Biochemist: The target is the cyanophage baseplate Pam3 plug gp18 domain-containing protein from Brevibacillus.

Its sequence is: MATIILPIMPSMNQNFTCTLPVGSQNITLAFSLTYNTPGEYWYMSITDHETGKMLVDAIPLLPSEYPAANLLDSHSYLKIGKAVIVSLNGDNSMPTFDSLGKEHLVVWSDDIE

The starting antibody Fv, with heavy (HC) and light (LC) chains each numbered sequentially, is: VH: EVQLVQSGAEVKKPGSSVKVSCKASGGFDEDDEFSWVRQAPGQGLEWMGAIATYTGKTNYAQKFQGRVTITADESTSTAYMELSSLRSEDTAVYYCARGTFVKGYLEYWGQGTLVTVSS VL: NFMLTQPHSVSESPGKTVTISCTRSSGKSIGKNVQWYQQRPGSAPTTVIYEGDKRPSGVPDRFSGSIDSSSNSASLTISGLKTEDEADYYCQSHGDNLRIKIFGGGTKLTVL

Predicted complex (target, then binder):
């Protein structure tokens, strides 16, 4: 099982790509993260980097209790892995603008069913 | 294939410190979390604390807060636990255990290190 | 200050079934973050159940786990008992803080 910590920084709008081994193939995904200042939450979109096709549109980065919920649960048919939020402080709080990438991490894994 | 090899047994005097090492064959993974768990003679397992090696973030059981320091060295793939102000009640086998900060379980365990505290 | 309570000991004959309980005293629900470890004398613990009911690769399917939300407890069930199952068994979960791990007091299983 391969696991990557998404390279997130506390920046209003950020984009990056990651190449991950999922199943027998490598997949390159483009991640777009945006902070909704009035709502006080982060959300994430995922695009297939090679085709430019939007795969996941604006899912909120919400905390969950243990075991962490798969943010991509409703997108399992895409076979692009799982994503979870982990609090390194152990509180089950909302990721803040400043905590995402520090105390709150987004972890991607190739665990597909 | 994954092994955790701990440093050897130690005999210590009350008031001193001990530092136990735990070397992970194959290096650290990004989501690694190493726990230290002790077991006094005839007693149960007691979690002391852990380190997420990617970030260096530590979490300690309240009982050991202030006496335990857990560190890791990525270049040698080794985790460490240092317990200070030793008492006779600290006589125990000390285990390192490897899990992930994504999951709640301790998948791999070291062989244990006996620390004996006696005058 | 919550704790996981296990019976101190259980015993049963070879071929029979035993169940070991693990009850979370107060605070948060036990949920599904419950692990079970087997420890034979002189050895390090090994995982037999994780996340309430999942078995690691190589653990026989006669080991099973369950969660009872109404009693805030978890159970480890071992069917078809063998003499090599004689060991200490510990449950483990998280504390009120999700990064803190807590063990139950342990249960000695005797197979006679």
């Amino acid at each position: 099982m391969a696991t990557i910590i998404l390279p997130i920084m506390p920046s209003m709008n950020q984009n990056f790509t990651c190449t991950l081994p999922v199943g027998s193939q490598n997949i390159t995904l483009a991640f777009s993260l945006t902070y909704n200042t009035p709502g006080e939450y982060w959300y994430m979109s995922i695009t297939d980097h090679e085709t430019g096709k939007m795969l996941v549109d604006a899912i909120p980065l919400l905390p969950s209790e243990y075991p962490a919920a798969n943010l991509l649960d409703s997108h399992s048919y895409l076979k692009i892995g799982k994503a979870v939020i982990v609090s390194l402080n152990g509180d089950n709080s909302m990721p803040t603008f400043d905590s995402l990438g520090k105390e709150h991490l987004v972890v991607w894994s190739d665990d597909i069913e | 294939e994954v092994q955790l090899v701990q440093s050897g047994a130690e005999v210590k005097k009350p008031g001193s410190s001990v530092k136990v090492s735990c070397k992970a064959s194959g290096g650290f993974d990004e989501d690694d979390e190493f726990s230290w768990v002790r077991q006094a003679p005839g007693q149960g397992l007691e979690w002391m604390g852990a380190i997420a090696t990617y970030t260096g973030k530590t979490n300690y059981a309240q009982k050991f807060q202030g006496r335990v320091t857990i560190t890791a060295d990525e270049s040698t793939s080794t985790a460490y636990m240092e317990l200070s102000s030793l008492r006779s009640e600290d006589t125990a086998v000390y285990y390192c255990a490897r899990g992930t900060f994504v999951k709640g379980y301790l998948e791999y365990w070291g062989q244990g290190t006996l620390v004996t505290v006696s005058s | 200050n919550f704790m996981l309570t296990q019976p101190h000991s259980v015993s049963e004959s070879p071929g029979k079934t035993v169940t070991i309980s693990c009850t979370r005293s107060s605070g948060k629900s036990i949920g599904k973050n419950v692990q079970w470890y087997q420890q034979r004398p002189g050895s390090a613990p090994t995982t037999v159940i994780y996340e309430g009911d999942k078995r690691p690769s190589g653990v026989p399917d006669r080991f099973s786990g369950s969660i009872d939300s109404s009693s805030n407890s978890a159970s480890l069930t071992i069917s078809g008992l063998k003499t090599e199952d004689e060991a200490d068994y510990y449950c483990q979960s998280h504390g009120d803080n999700l990064r803190i791990k807590i063990f139950g007091g342990g249960t000695k299983l005797t197979v006679l």

Structural biologist: All the structures and effects here come from computational predictions assessed at the binding interface, not from measurements.

Biochemist: What does LC N33→H + LC E51→Y do?

Structural biologist: The calculation disfavors it. In CDR-L1, histidine keeps asparagine's contact with target Y66 and adds a hydrogen bond to its backbone. In CDR-L2, glutamate grazes target P67, whereas tyrosine reaches target E113. These added contacts don't explain the decline.

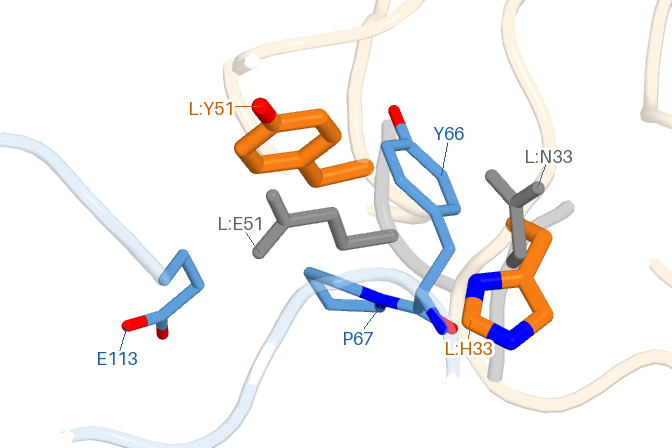
LC N33→H + LC E51→Y near target Y66, P67 and E113, with old side chains gray, new ones orange and target residues blue. Dashes in these pictures mark polar contacts in a single prediction; the text goes by what most predictions agree on, which may be fewer bonds.

Biochemist: And HC E30→I + LC N97→R?

Structural biologist: That is also disfavored. In CDR-H1, isoleucine lies against target T3 and I5 but cannot make glutamate's hydrogen bond to the I5 backbone. In CDR-L3, arginine preserves the bond to the backbone of target N89 but loses contact with G90. Either loss could matter.

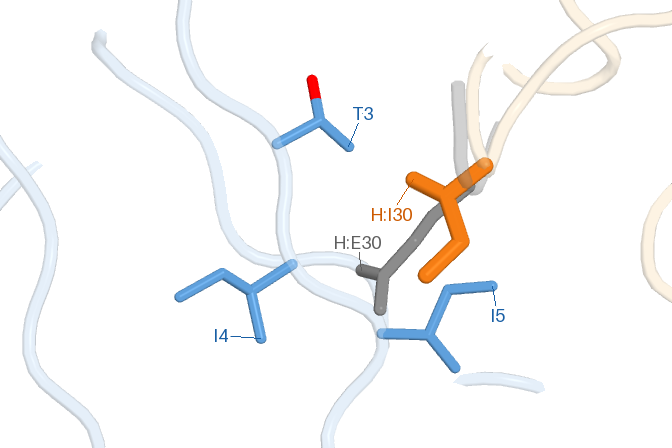
HC E30→I beside target T3, I4 and I5.

Biochemist: How about HC E30→A + HC V102→A + LC E51→Q?

Structural biologist: It is strongly disfavored, and the complex cannot be modelled reliably. The alanines remove the group that bonds to target I5 and trim the CDR-H3 side chain resting on target V107, which may leave too little to hold those strands.

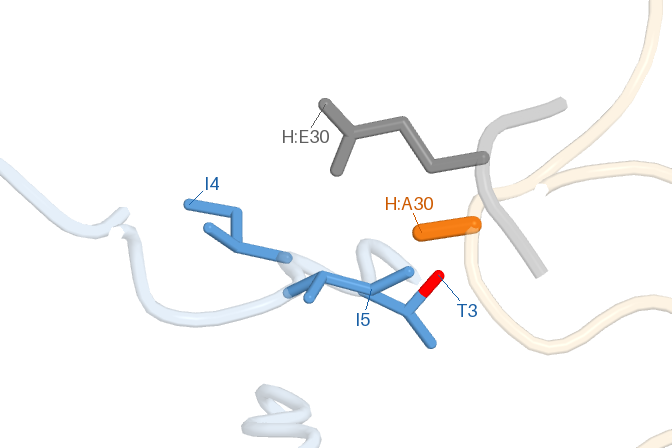
HC E30→A with target T3, I4 and I5.

Biochemist: What happens with HC V102→I + HC K103→P?

Structural biologist: The calculation strongly disfavors it and finds no dependable binding arrangement. Originally, the HC K103 backbone hydrogen-bonds to target Y66. Proline restricts the backbone and lacks an amide hydrogen, so it may distort CDR-H3, though isoleucine could also fit poorly against target V107.

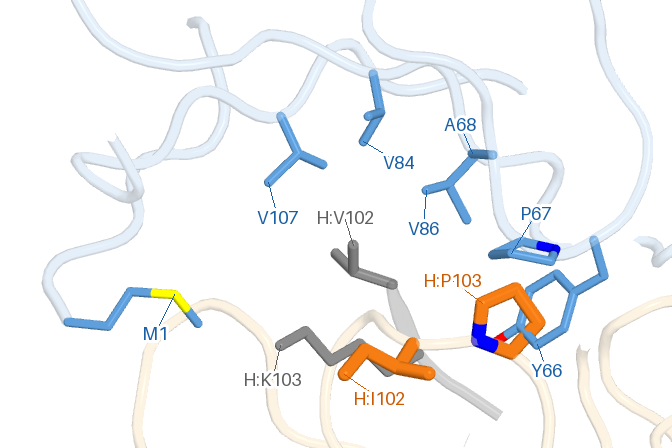
HC V102→I + HC K103→P laid onto the earlier design's pose, near target Y66, V84, V86 and V107.

Biochemist: What about HC D31→L + LC E51→S?

Structural biologist: This mutant is disfavored. Leucine keeps aspartate's CDR-H1 contact with target T3 and adds I5, while serine gives up the faint touch on target P67. The contacts offer no clear cause.

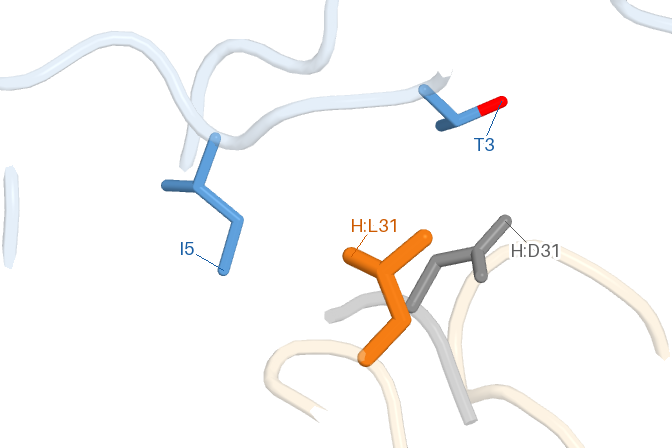
HC D31→L beside target T3 and I5.

Biochemist: And HC A52→T + LC R99→L?

Structural biologist: It comes out disfavored. In CDR-H2, threonine loses alanine's light contact with target L88. In CDR-L3, arginine lies against target L88 and G90, but leucine meets N89 and G90. HC T55 and HC N59 also let go of target L88, and HC K57 stops packing against target N89, suggesting a looser grip on that whole loop.

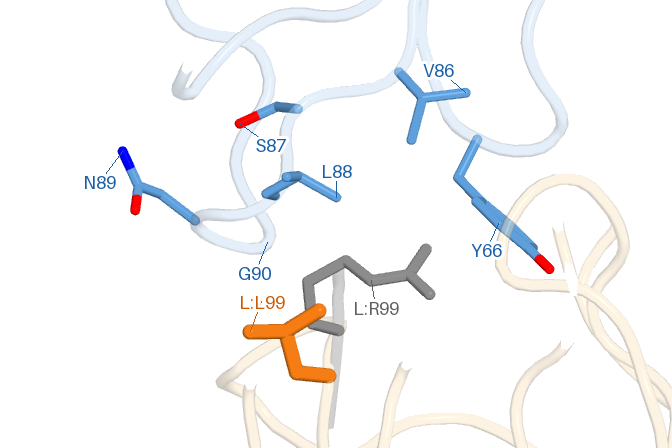
LC R99→L near target L88, N89 and G90.

Biochemist: How does HC K57→R + HC G104→D + LC N97→Y fare?

Structural biologist: It is strongly disfavored, with no trustworthy model of the new contacts. HC K57 and LC N97 originally hydrogen-bond to target N89, and the HC G104 backbone to target Y66. Disturbing both target loops at once may be too much, but no single substitution can be blamed.

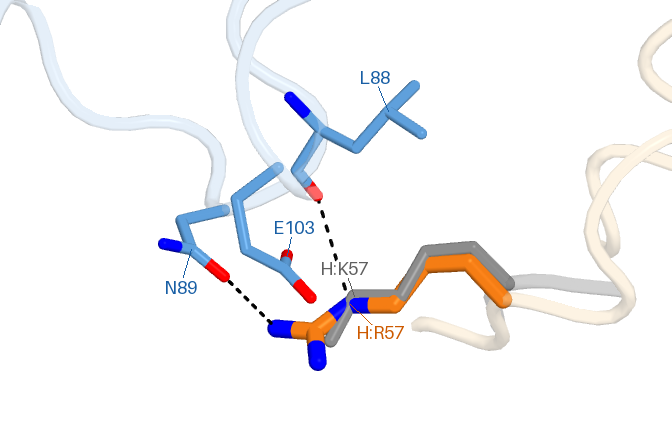
HC K57→R with target L88, N89 and E103.

Biochemist: What does HC F101→H do alone?

Structural biologist: The calculation strongly disfavors it, and the antibody's placement becomes uncertain. This CDR-H3 phenylalanine sits among target I5, V86, L88 and L105. That hydrophobic patch probably offers little to compensate for stripping water from histidine's polar ring.

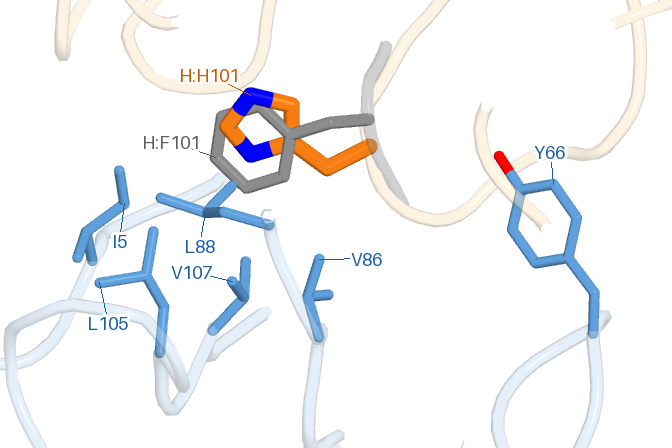
HC F101→H among target I5, V86, L88 and L105.

Biochemist: And in the combination HC Y54→E + HC F101→H?

Structural biologist: It is again strongly disfavored, without a reliable complex. Glutamate puts a charge where the CDR-H2 tyrosine meets target I5, but histidine alone already does this badly, so glutamate's share is unclear.

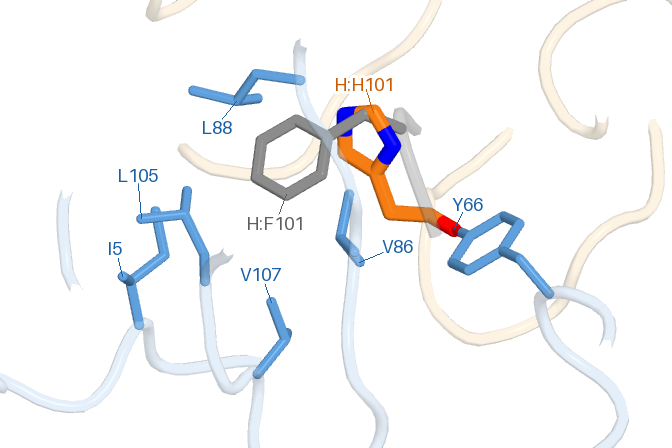
HC F101→H from the double mutant, near target I5, V86, L88 and L105.

Biochemist: What comes of LC G31→N + LC K32→N?

Structural biologist: The calculation favors it, making this the best design so far, and both CDR-L1 substitutions carry forward. LC N31 rests against target Y66, where glycine has no lasting contact. LC N32 brushes target Y66 as well as the P67 that lysine grazes. Target Y66 also gains a hydrogen bond from LC E51 while losing the one from HC G104. Enclosing this tyrosine more fully may be the benefit.

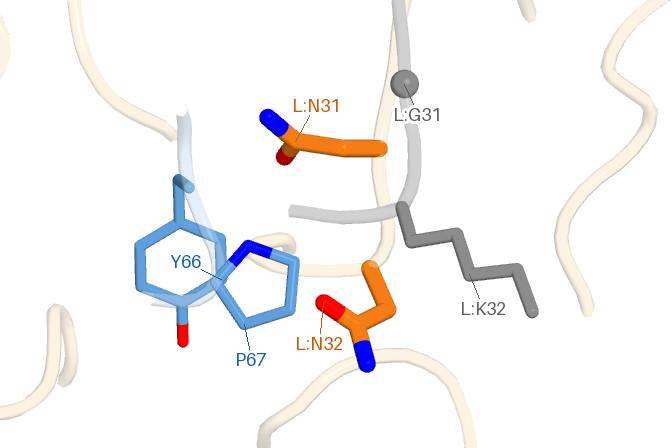
LC G31→N + LC K32→N beside target Y66 and P67.

Biochemist: On that background, what about HC E30→I + HC V102→F + LC E51→I?

Structural biologist: That mutant is strongly disfavored. Phenylalanine extends valine's contact with target V107 to V84 and V86, but the isoleucines forfeit hydrogen bonds to target I5 and Y66. HC N59 and HC F101 also lose target L88. Those losses seem to outweigh the extra hydrophobic contact and a new bond between HC D31 and target T3.

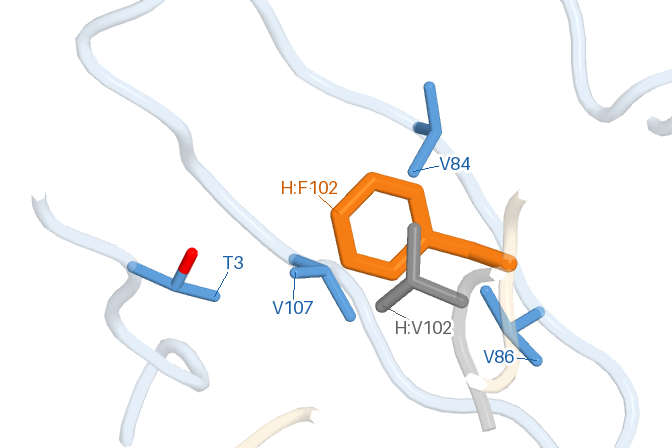
HC V102→F near target V84, V86 and V107.

Biochemist: And LC N33→D?

Structural biologist: The calculation is essentially indifferent, so asparagine stays. The similarly shaped aspartate also lies against target Y66. LC E51 loses its hydrogen bond to that tyrosine, perhaps offset by new light-chain packing around target Y66 and P67.

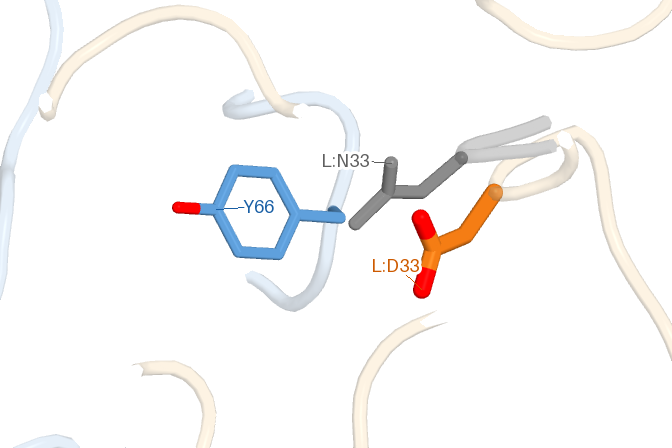
LC N33→D beside target Y66, with the old binder laid onto the new pose.

Biochemist: What is the effect of HC F101→Y?

Structural biologist: It is disfavored. Tyrosine meets the same target I5, V86, L88 and L105, so the contacts alone don't explain it. Its hydroxyl may be unwelcome in a nonpolar patch, consistent with the histidine result.

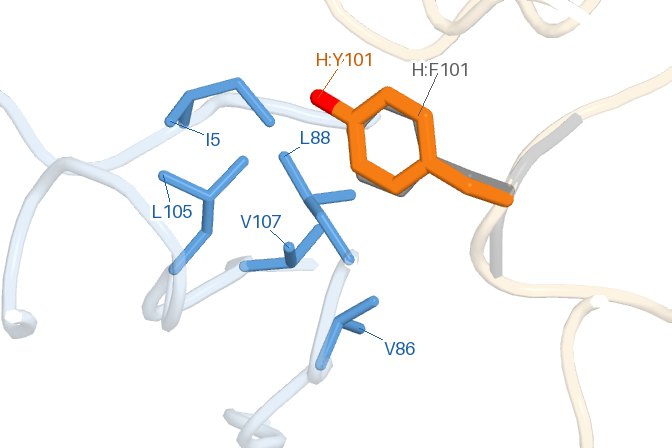
HC F101→Y among target I5, V86, L88 and L105.

Biochemist: And HC F101→V?

Structural biologist: This one is favored and joins the best design so far. Valine keeps target V86 and L88 while giving up I5 and L105. Meanwhile, HC A52 settles against target L88, HC Y54 against target L105, and HC V102 against target V84. A smaller side chain that is still nonpolar apparently lets its neighbors close in.

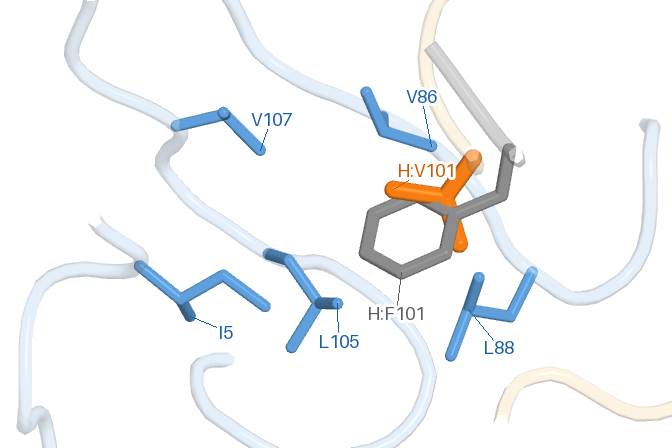
HC F101→V among target I5, V86, L88 and L105.

Biochemist: How does HC E30→D + HC T55→I + HC V102→L compare?

Structural biologist: The calculation disfavors it. In CDR-H2, isoleucine extends threonine's contact with target L88 to K102 and L105. However, the shorter aspartate loses the bond to the target I5 backbone, leucine only skims target V84, V86 and V107, and HC V101 loses target V86. Reach and shape seem to matter even when chemistry is conserved.

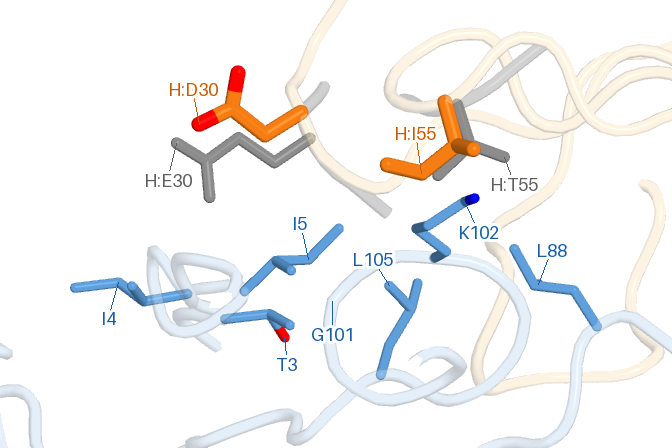
HC E30→D + HC T55→I near target I5, L88, K102 and L105.

Biochemist: What about HC K57→Y + HC G104→Y + LC P56→H?

Structural biologist: It is favored by the calculation, and all three are kept. In CDR-H2, HC Y57 retains lysine's contacts with target L88 and N89 and adds E103. In CDR-H3, HC Y104 lies against target Y66, which glycine hardly reaches. LC position 56, in CDR-L2, has no stable target contact either way. The broad rings may outweigh losses such as the backbone hydrogen bond between LC L98 and target G90, but no mutant separates the three substitutions.

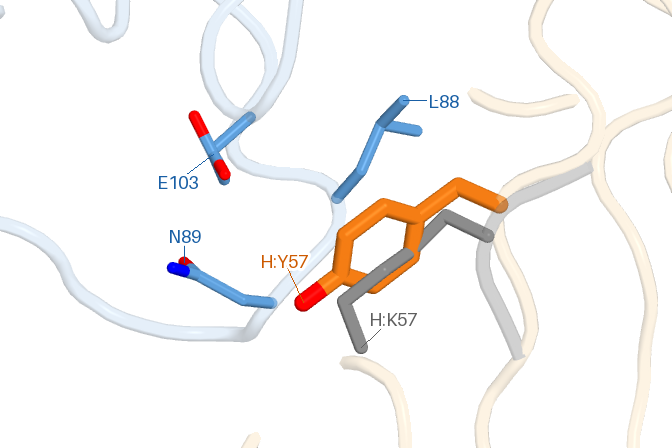
HC K57→Y with target L88, N89 and E103.

Biochemist: Which design is best overall?

Structural biologist: That last mutant, which the calculation strongly favors over the start. It carries HC K57→Y + HC F101→V + HC G104→Y + LC G31→N + LC K32→N + LC P56→H.

Its sequence is: VH: EVQLVQSGAEVKKPGSSVKVSCKASGGFDEDDEFSWVRQAPGQGLEWMGAIATYTGYTNYAQKFQGRVTITADESTSTAYMELSSLRSEDTAVYYCARGTVVKYYLEYWGQGTLVTVSS VL: NFMLTQPHSVSESPGKTVTISCTRSSGKSINNNVQWYQQRPGSAPTTVIYEGDKRHSGVPDRFSGSIDSSSNSASLTISGLKTEDEADYYCQSHGDNLRIKIFGGGTKLTVL

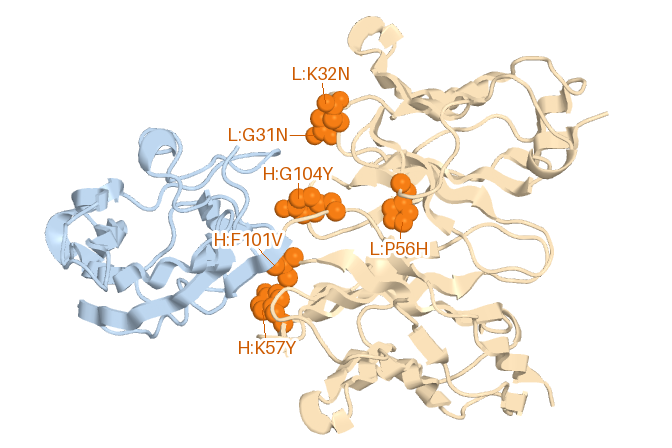
The whole final complex, with the target pale blue, the binder pale orange and side chains that differ from the start as orange spheres.

Biochemist: So what does this target want from a binder?

Structural biologist: The predictions favor compact, nonpolar side chains over target V86, L88 and V107, supplied by valines at HC 101 and 102. They favor keeping the target's L88 to G90 loop surrounded, with small HC A52 and T55, aromatic HC Y57, a hydrogen bond from HC N59 to its backbone, and LC N97 and R99 alongside.

Target Y66 is enclosed by aromatic HC Y104, the amides of LC N31 and N33, and nonpolar LC L98. Along the target's first strand, HC Y54 covers I5, HC E30 has the length to hydrogen-bond to that residue's backbone, and HC D31 bonds to T3.

The clearest thing to avoid is a polar ring at HC 101. With less certainty, since these substitutions come in combinations, the predictions also argue against shortening HC E30 or making it nonpolar, resizing HC V102, placing proline at HC 103, or trading the hold on target L88 for contacts elsewhere.